A methionine lay at the heart of this site, on a strand of the universal stress protein from Trebonia sp., within reach of both a strand and the helix of a 65-residue minibinder. All structures and binding effects described here were computed, and none was measured in a laboratory.

Target sequence: MSTDMPATGDVHLVVGYDGSPPATRALDAAVRLLHGRTGSIEVVYIAHLPAVDMLSADAIAGVEDSFDEVSRDLQAQVRDQLRGREDRWVFARGDGAVPDVLIATAARLRDTHPGDTVAIMVGSSSQAMHRVVGSVAVSLARHADVPIMIVP

Starting binder: MKAYYIKYFNKMIEFYDDENGGIYIDPYDVNEDEEDEEVEEVEDISEDEIFEYFGKVLEEWKKKQ

Co-folded model of the target and the binder:
Amino acid sequence: MSTDMPATGDVHLVVGYDGSPPATRALDAAVRLLHGRTGSIEVVYIAHLPAVDMLSADAIAGVEDSFDEVSRDLQAQVRDQLRGREDRWVFARGDGAVPDVLIATAARLRDTHPGDTVAIMVGSSSQAMHRVVGSVAVSLARHADVPIMIVP
Amino acid sequence: MKAYYIKYFNKMIEFYDDENGGIYIDPYDVNEDEEDEEVEEVEDISEDEIFEYFGKVLEEWKKKQ
Repeated sequence: MSTDMPATGDVHLVVGYDGSPPATRALDAAVRLLHGRTGSIEVVYIAHLPAVDMLSADAIAGVEDSFDEVSRDLQAQVRDQLRGREDRWVFARGDGAVPDVLIATAARLRDTHPGDTVAIMVGSSSQAMHRVVGSVAVSLARHADVPIMIVP
Repeated sequence: MKAYYIKYFNKMIEFYDDENGGIYIDPYDVNEDEEDEEVEEVEDISEDEIFEYFGKVLEEWKKKQ
């Protein structure tokens, strides 16, 4: 190759996002972590669908329309927060339990970016109390197989 | 400072500020909630240094893949 290989060790950060103050702080932390590094942020909104076998096609379409509207609102919030870094992030929607979606997203990024590093970043609403974290953070810490940062 | 947590393999590392003004590094096994090593007090650690620590965790993780 006449060009150097892309730097191995690009960092891809998965951030769960619901527009809450903790999620906003996790996004800020992801930007801060990428300072001086190459890589990306995948911002993930997790949508939970009701049991679809109990819904009509019209009701299912209505639920999907609501998720699309929330996704657009959250994406706009992220765009405002990450203004000036538009080439460093993408926004995605996942369906299911929050820790499961985040873990699956990290696994996909590992598969599609061999040689790079993937990590998960989540916010915590915990005050300065020793070892007090939320249930999503506990589940990630026990079940994820990538590095995690929990941001206060 | 509120607590930061960094997970690396089966270890959780908490950076927390207690009421006495100390900043502590508290490594423990994430599955057992017991300390693997003694809690270490560090003076003057900043958020920048915590983020540098996580950067090193990411580099060490890459080496072990």

The binder's first strand paired with the target's, through backbone hydrogen bonds from binder Tyr5 and Lys7 to target Ile150 and Ile148. Its helix covered the central methionine, target Met149, and nearby Leu33 and Pro147. Each round altered the working design, the best so far, and was judged against it.

Round 1 made Y28G/E47V. Binder Tyr28, on the third strand, had rested against target Arg131, and Glu47, on the helix, had formed a salt bridge with target Arg32. Predicted affinity fell. Gly28 only grazed target Arg142, Val47 hardly reached Arg32, and the bridge from binder Asp26 to Arg131 also broke. Weaker contact with either Arg32 or Arg131 could have been responsible.

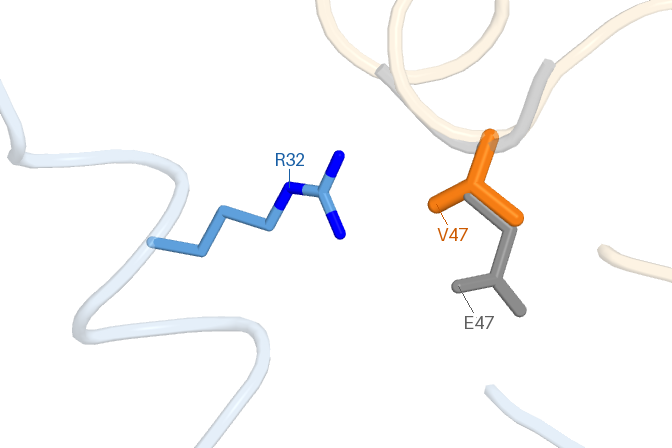
E47V beside target Arg32, with the old side chain gray, the new one orange and target residues blue. These views use one predicted model apiece and draw its polar contacts as dashes; the text follows the consensus of the predictions, so the two can differ.

In round 2, M12L replaced a second-strand methionine that had brushed target Ala141 and Ile150. Predicted affinity held about level, so the working design stayed. Leucine settled against Ala141, but exchanging similar nonpolar side chains at the margin apparently mattered little.

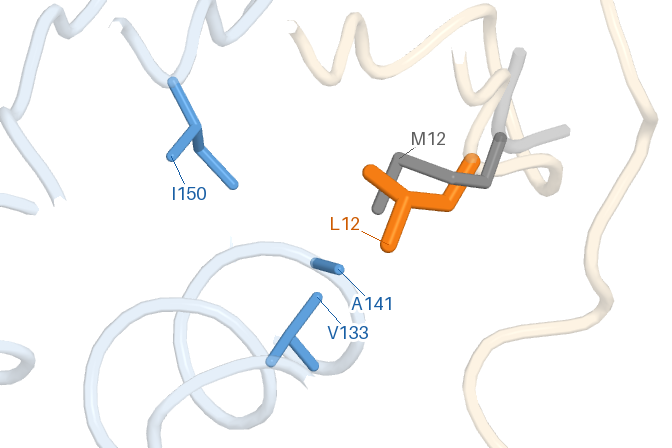
M12L with target Val133, Ala141 and Ile150.

Round 3 combined K7E/L58F. Besides pairing with the target strand, binder Lys7 had lain against target Ala141 and Ile148 and hydrogen-bonded to the Ala144 backbone. Leu58, on the binder's helix, had contacted target Thr117 and Pro147. The variant was far less likely to bind, by the model, and no reliable complex emerged. Charge reversal near backbone carbonyls or crowding by the ring may have been the cause.

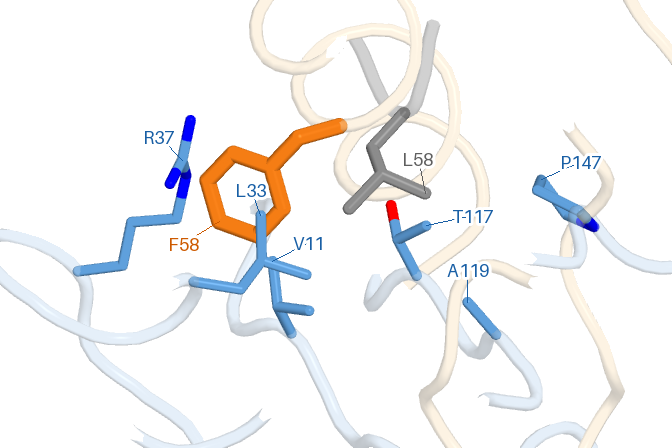
L58F laid onto the earlier pose, among target Val11, Leu33, Thr117 and Pro147.

Y5L/Y16N followed in round 4. Binder Tyr5 had touched target Arg131, Val133 and Ile150 and hydrogen-bonded to the Arg131 backbone, while Tyr16, on the second strand, had leaned on target His130. Predicted affinity dropped. Leu5 held only Ile150, and Asn16 found no lasting partner. The smaller side chains probably left this target loop poorly covered.

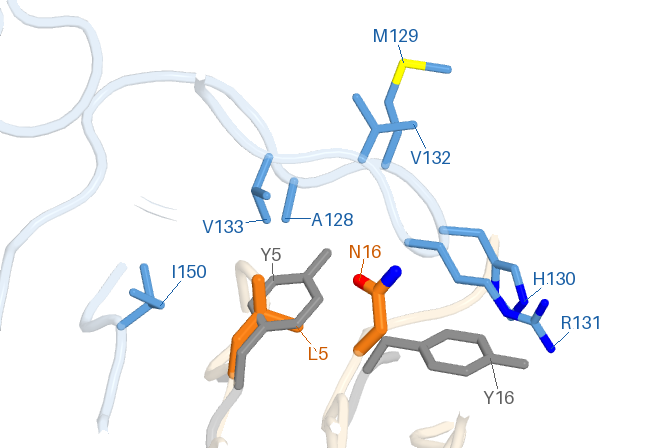
Y5L/Y16N near target His130, Arg131, Val133 and Ile150.

Round 5 tried I50L, at a helix position just in reach of target Met149. The model found binding about as likely as before, and the change was not kept. Leucine made the same glancing contact, as might be expected of an isomer at the periphery.

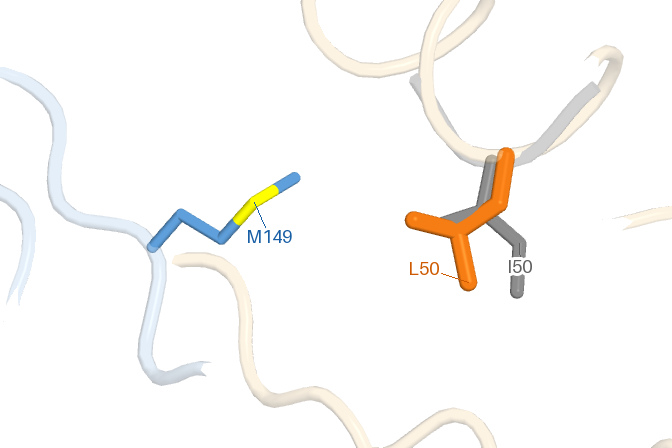
I50L next to target Met149.

Round 6 introduced A3V just before the binder's first strand, where alanine had skimmed target Ile150 and Pro152. Predicted affinity was essentially unchanged, and alanine remained. Valine reached target Met129, so there seemed to be room for a small nonpolar group but little reward for it.

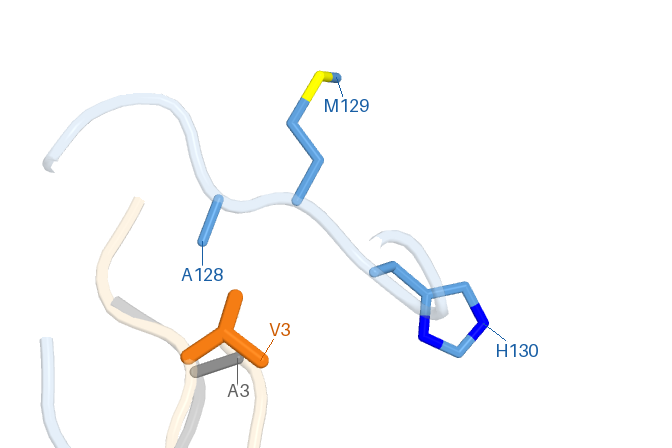
A3V alongside target Ala128, Met129 and His130.

Round 7 paired Y4F/Y28K. Binder Tyr4, on the first strand, had covered target Met149, Val151 and Pro152, and Tyr28 had met target Arg131. By the model, this variant was less likely to bind. Phe4 preserved the ring's contacts, whereas Lys28 lost touch with the target. That made the lysine the likelier culprit, since an aromatic face suits an arginine better than another positive charge does, although neither change was tested alone.

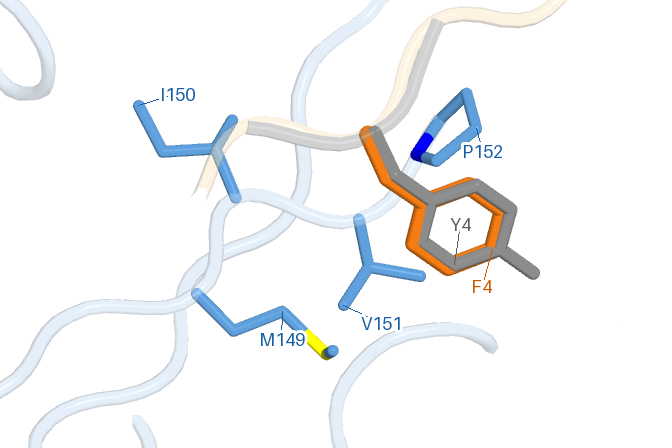
Y4F against target Met149, Val151 and Pro152.

In round 8 the changes were A3G/E47Y, replacing the binder alanine near target Ile150 and Pro152 and the glutamate bridged to target Arg32. A fall in predicted affinity followed. Gly3 kept the faint contacts, but Tyr47 scarcely met Arg32. Losing the charge pair was a plausible cause, with glycine's flexibility perhaps contributing.

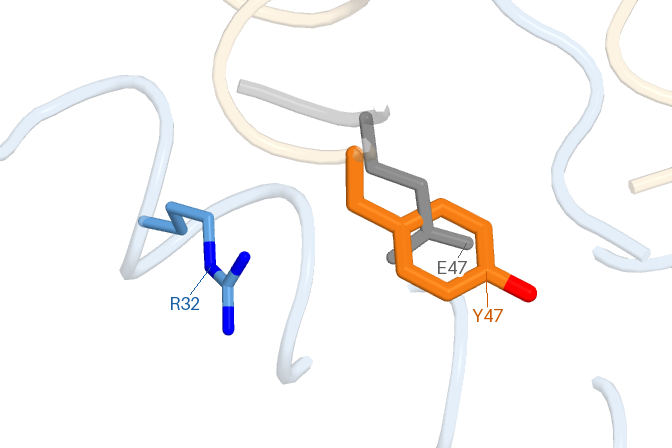
E47Y beside target Arg32.

Round 9 altered the pairing strand with Y4T/K7P. Binder Tyr4 had spanned target Met149, Val151 and Pro152, and Lys7 had bonded to the backbones of target Ala144 and Ile148. Predicted affinity fell sharply, and the model could not place the binder with confidence. Proline lacks the amide hydrogen used in strand pairing and threonine covers less surface than tyrosine, so either may have undone the interface.

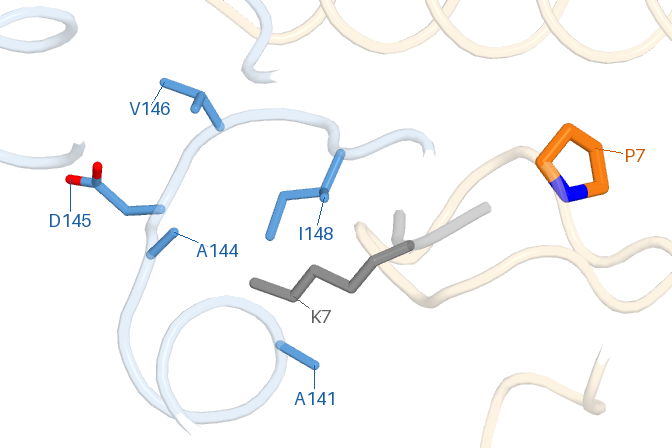
K7P laid onto the earlier pose, near target Ala141, Ala144 and Ile148.

Round 10 made G55L in the binder's helix, where glycine had come only marginally close to target Leu33 and Arg37. Predicted affinity rose, and this became the working design. Leucine nestled against both residues, and farther along the helix binder Glu59 and Lys62 gained contacts with target loops. The side chain probably filled a gap, and leucine also favors a helix more than glycine does.

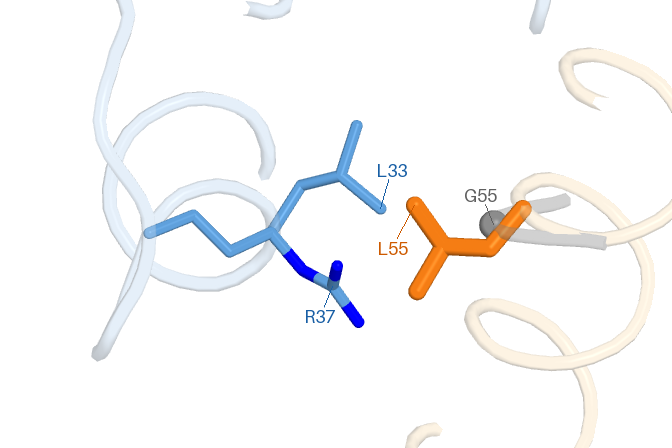
G55L between target Leu33 and Arg37.

Y5W/F51V came in round 11. Binder Tyr5 had engaged target Arg131, Val133 and Ile150, and Phe51, on the helix, had covered target Ala29, Arg32, Leu33 and Met149. Predicted affinity stayed much the same, and the pair was not adopted. Trp5 retained the packing and strand pairing without the hydrogen bond to Arg131, while Val51 reached only Ala29 and Leu33. Both may have been tolerated, or their effects may have cancelled.

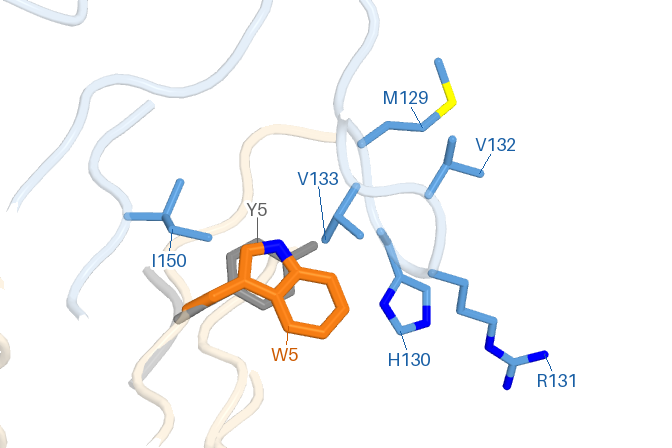
Y5W with target Arg131, Val133 and Ile150.

Round 12 tested A3K/L55V. Binder Ala3 had lightly touched target Ser124, Ile150 and Pro152, and Leu55 had sat against target Leu33 and Arg37. The model rated the variant much less likely to bind. Lys3 made only faint contacts, Val55 no longer reached Leu33, and binder Glu14 lost its hold on target His130 and the Arg131 backbone. The added charge, the shorter side chain or both could have been at fault.

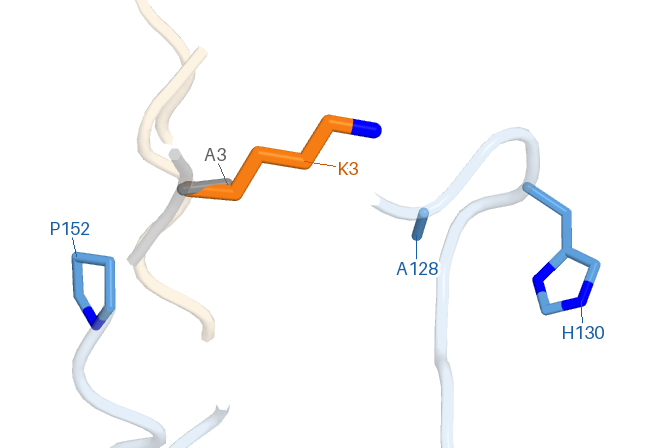
A3K near target Ala128, His130 and Pro152.

In round 13, Y16K replaced the binder ring resting on target His130. Predicted affinity dropped steeply. Lysine made no stable contact, and binder Tyr5 and Glu14 lost their hydrogen bonds to the target's Arg131 backbone. Like the asparagine of round 4, it failed to hold His130, suggesting that the aromatic ring helped anchor this loop.

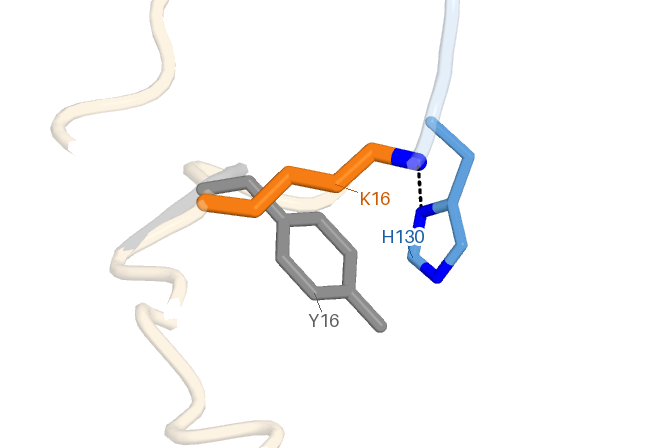
Y16K beside target His130.

Round 14 changed binder loop residues with V30I/E35I. Val30 had just reached target Ala141, and Glu35 had no consistent target contact. The variant was more likely to bind, by the model, and both changes entered the working design. Ile30 skimmed target Ala141 and Arg142, Ile35 stayed off the target, and binder Lys62 gained a hydrogen bond to the backbone of target Asp116. These contacts did not clearly explain the gain or show which change supplied it.

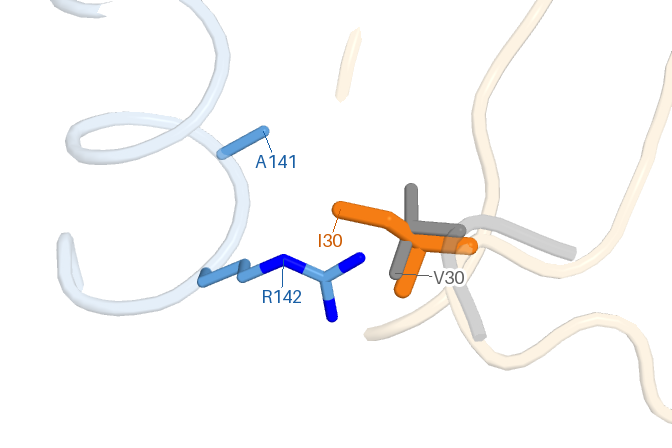
V30I near target Ala141 and Arg142.

Round 15 made I6H in the pairing strand, where isoleucine now only brushed target Ile148 and Met149. Predicted affinity fell a long way, with no dependable bound arrangement. So light a contact hardly accounted for this. Isoleucine favors strands and may have supported the binder's own core, a job for which the more polar histidine is less suited.

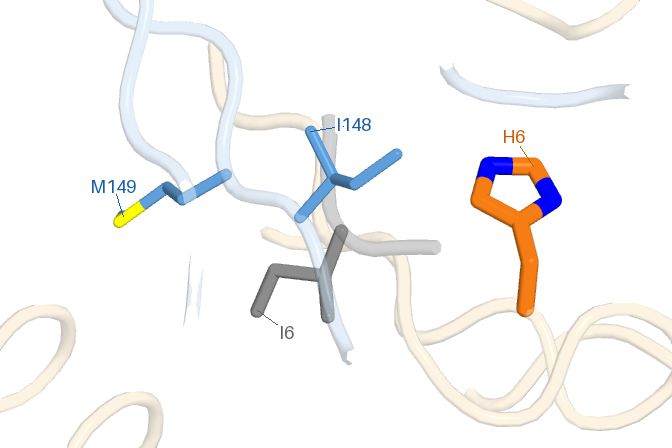
I6H laid onto the earlier pose, by target Ile148 and Met149.

Round 16 took A3K alone, replacing the binder alanine at the fringe of target Ile150 and Pro152. By the model, binding became far less likely. Lysine hydrogen-bonded to the backbone of target Ala128, while the bond from binder Lys62 to target Asp116 disappeared. Since valine had been tolerated, length or positive charge was the likely problem, and this change could have accounted for round 12 by itself.

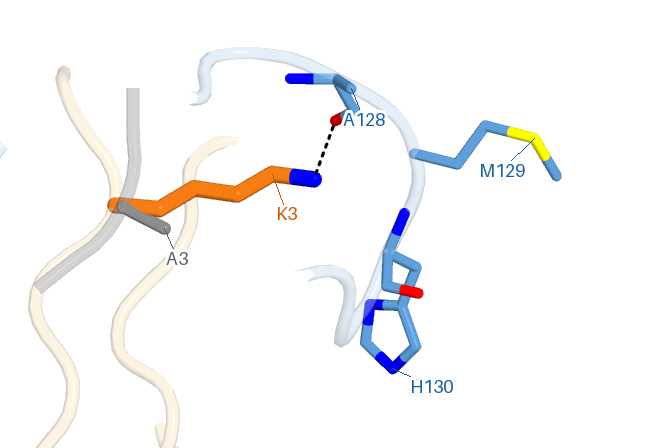
A3K alongside target Ala128, Met129 and His130.

In round 17, E47A trimmed the binder glutamate paired with target Arg32. The decline in predicted affinity was large. Alanine had no steady contact, and binder Lys2 ended up near the like-charged target Arg25. Valine, tyrosine and alanine at this position had all given up the salt bridge and all appeared in poorer designs, pointing to a need for the negative charge.

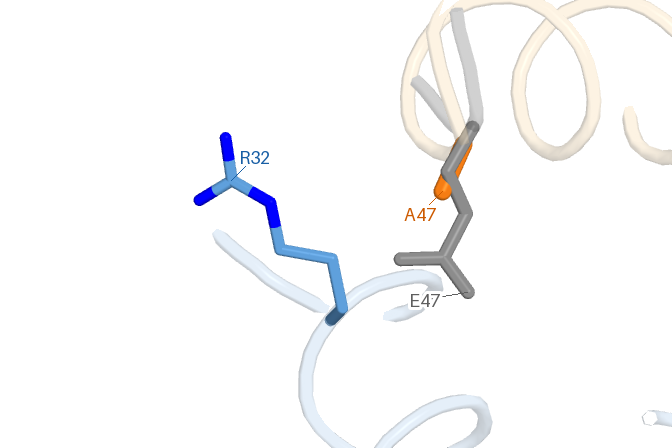
E47A beside target Arg32.

Round 18 joined A3K/F9K. Binder Ala3 had grazed target Ile150 and Pro152, and Phe9, in a loop, had no regular target partner. Predicted affinity fell heavily. Neither lysine made a firm contact, and binder Tyr8 and Leu58 lost target Pro147 and Val11, respectively. A3K had been damaging alone, so the effect of F9K remained unclear.

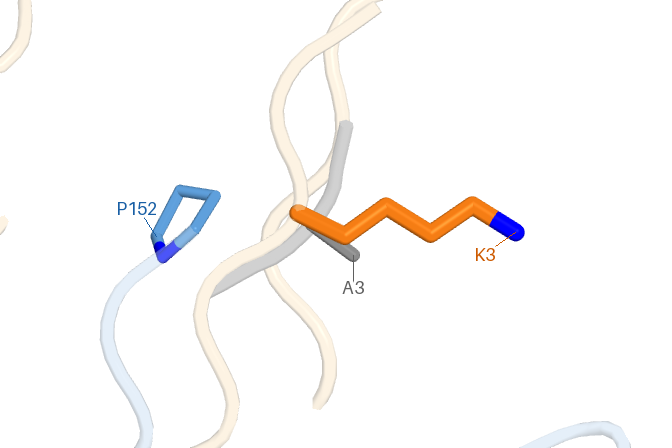
A3K near target Pro152.

Round 19 made F51I/F54L on the helix. Binder Phe51 had covered target Ala29, Arg32, Leu33 and Met149, and Phe54 had spanned target Leu33, Ala119, Pro147, Ile148 and Met149. The model judged this variant less likely to bind. Ile51 let go of Met149, and Leu54 kept only Leu33 and Met149. Given the tolerance of valine at position 51 in round 11, shrinking Phe54 was the stronger suspect, though it was never isolated.

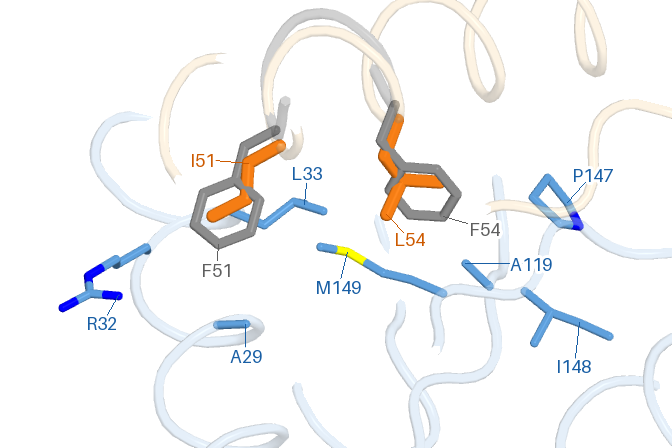
F51I/F54L over target Leu33, Ala119, Pro147 and Met149.

The best design overall was that of round 14, carrying V30I/E35I/G55L. Its predicted affinity was far above that of the start, and its interface was modelled with confidence.

Final binder: MKAYYIKYFNKMIEFYDDENGGIYIDPYDINEDEIDEEVEEVEDISEDEIFEYFLKVLEEWKKKQ

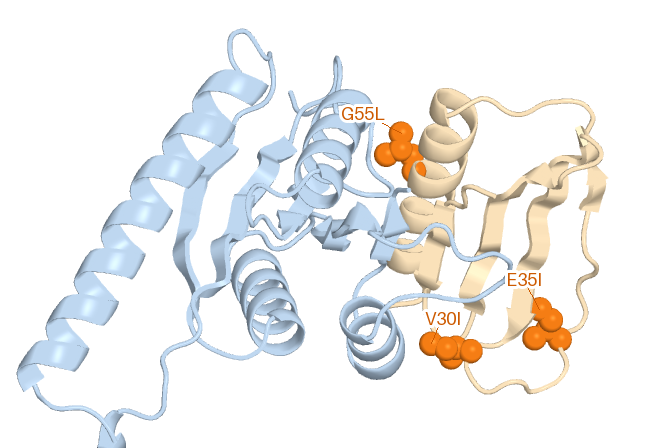
The final complex, with the target pale blue, the binder pale orange and side chains differing from the start shown as orange spheres.

Taken together, the predictions favored an intact binder strand paired with target Ile148 and Ile150, with a ring at position 4, isoleucine at 6 and lysine at 7. The target's His130 and Arg131 loop was best served by aromatic residues at binder positions 5, 16 and 28, with the clearest evidence for Tyr16. On the binder's helix, the model favored an acid at 47 facing target Arg32, leucine at 55 against target Leu33 and Arg37, and probably phenylalanine at 54 over target Pro147 and Met149. Isoleucines at binder positions 30 and 35 were favored as a pair. The clearest things to avoid were lysine at 3 or 16, histidine at 6 and loss of the charge at 47, while glutamate or proline at 7 remained suspect from paired changes.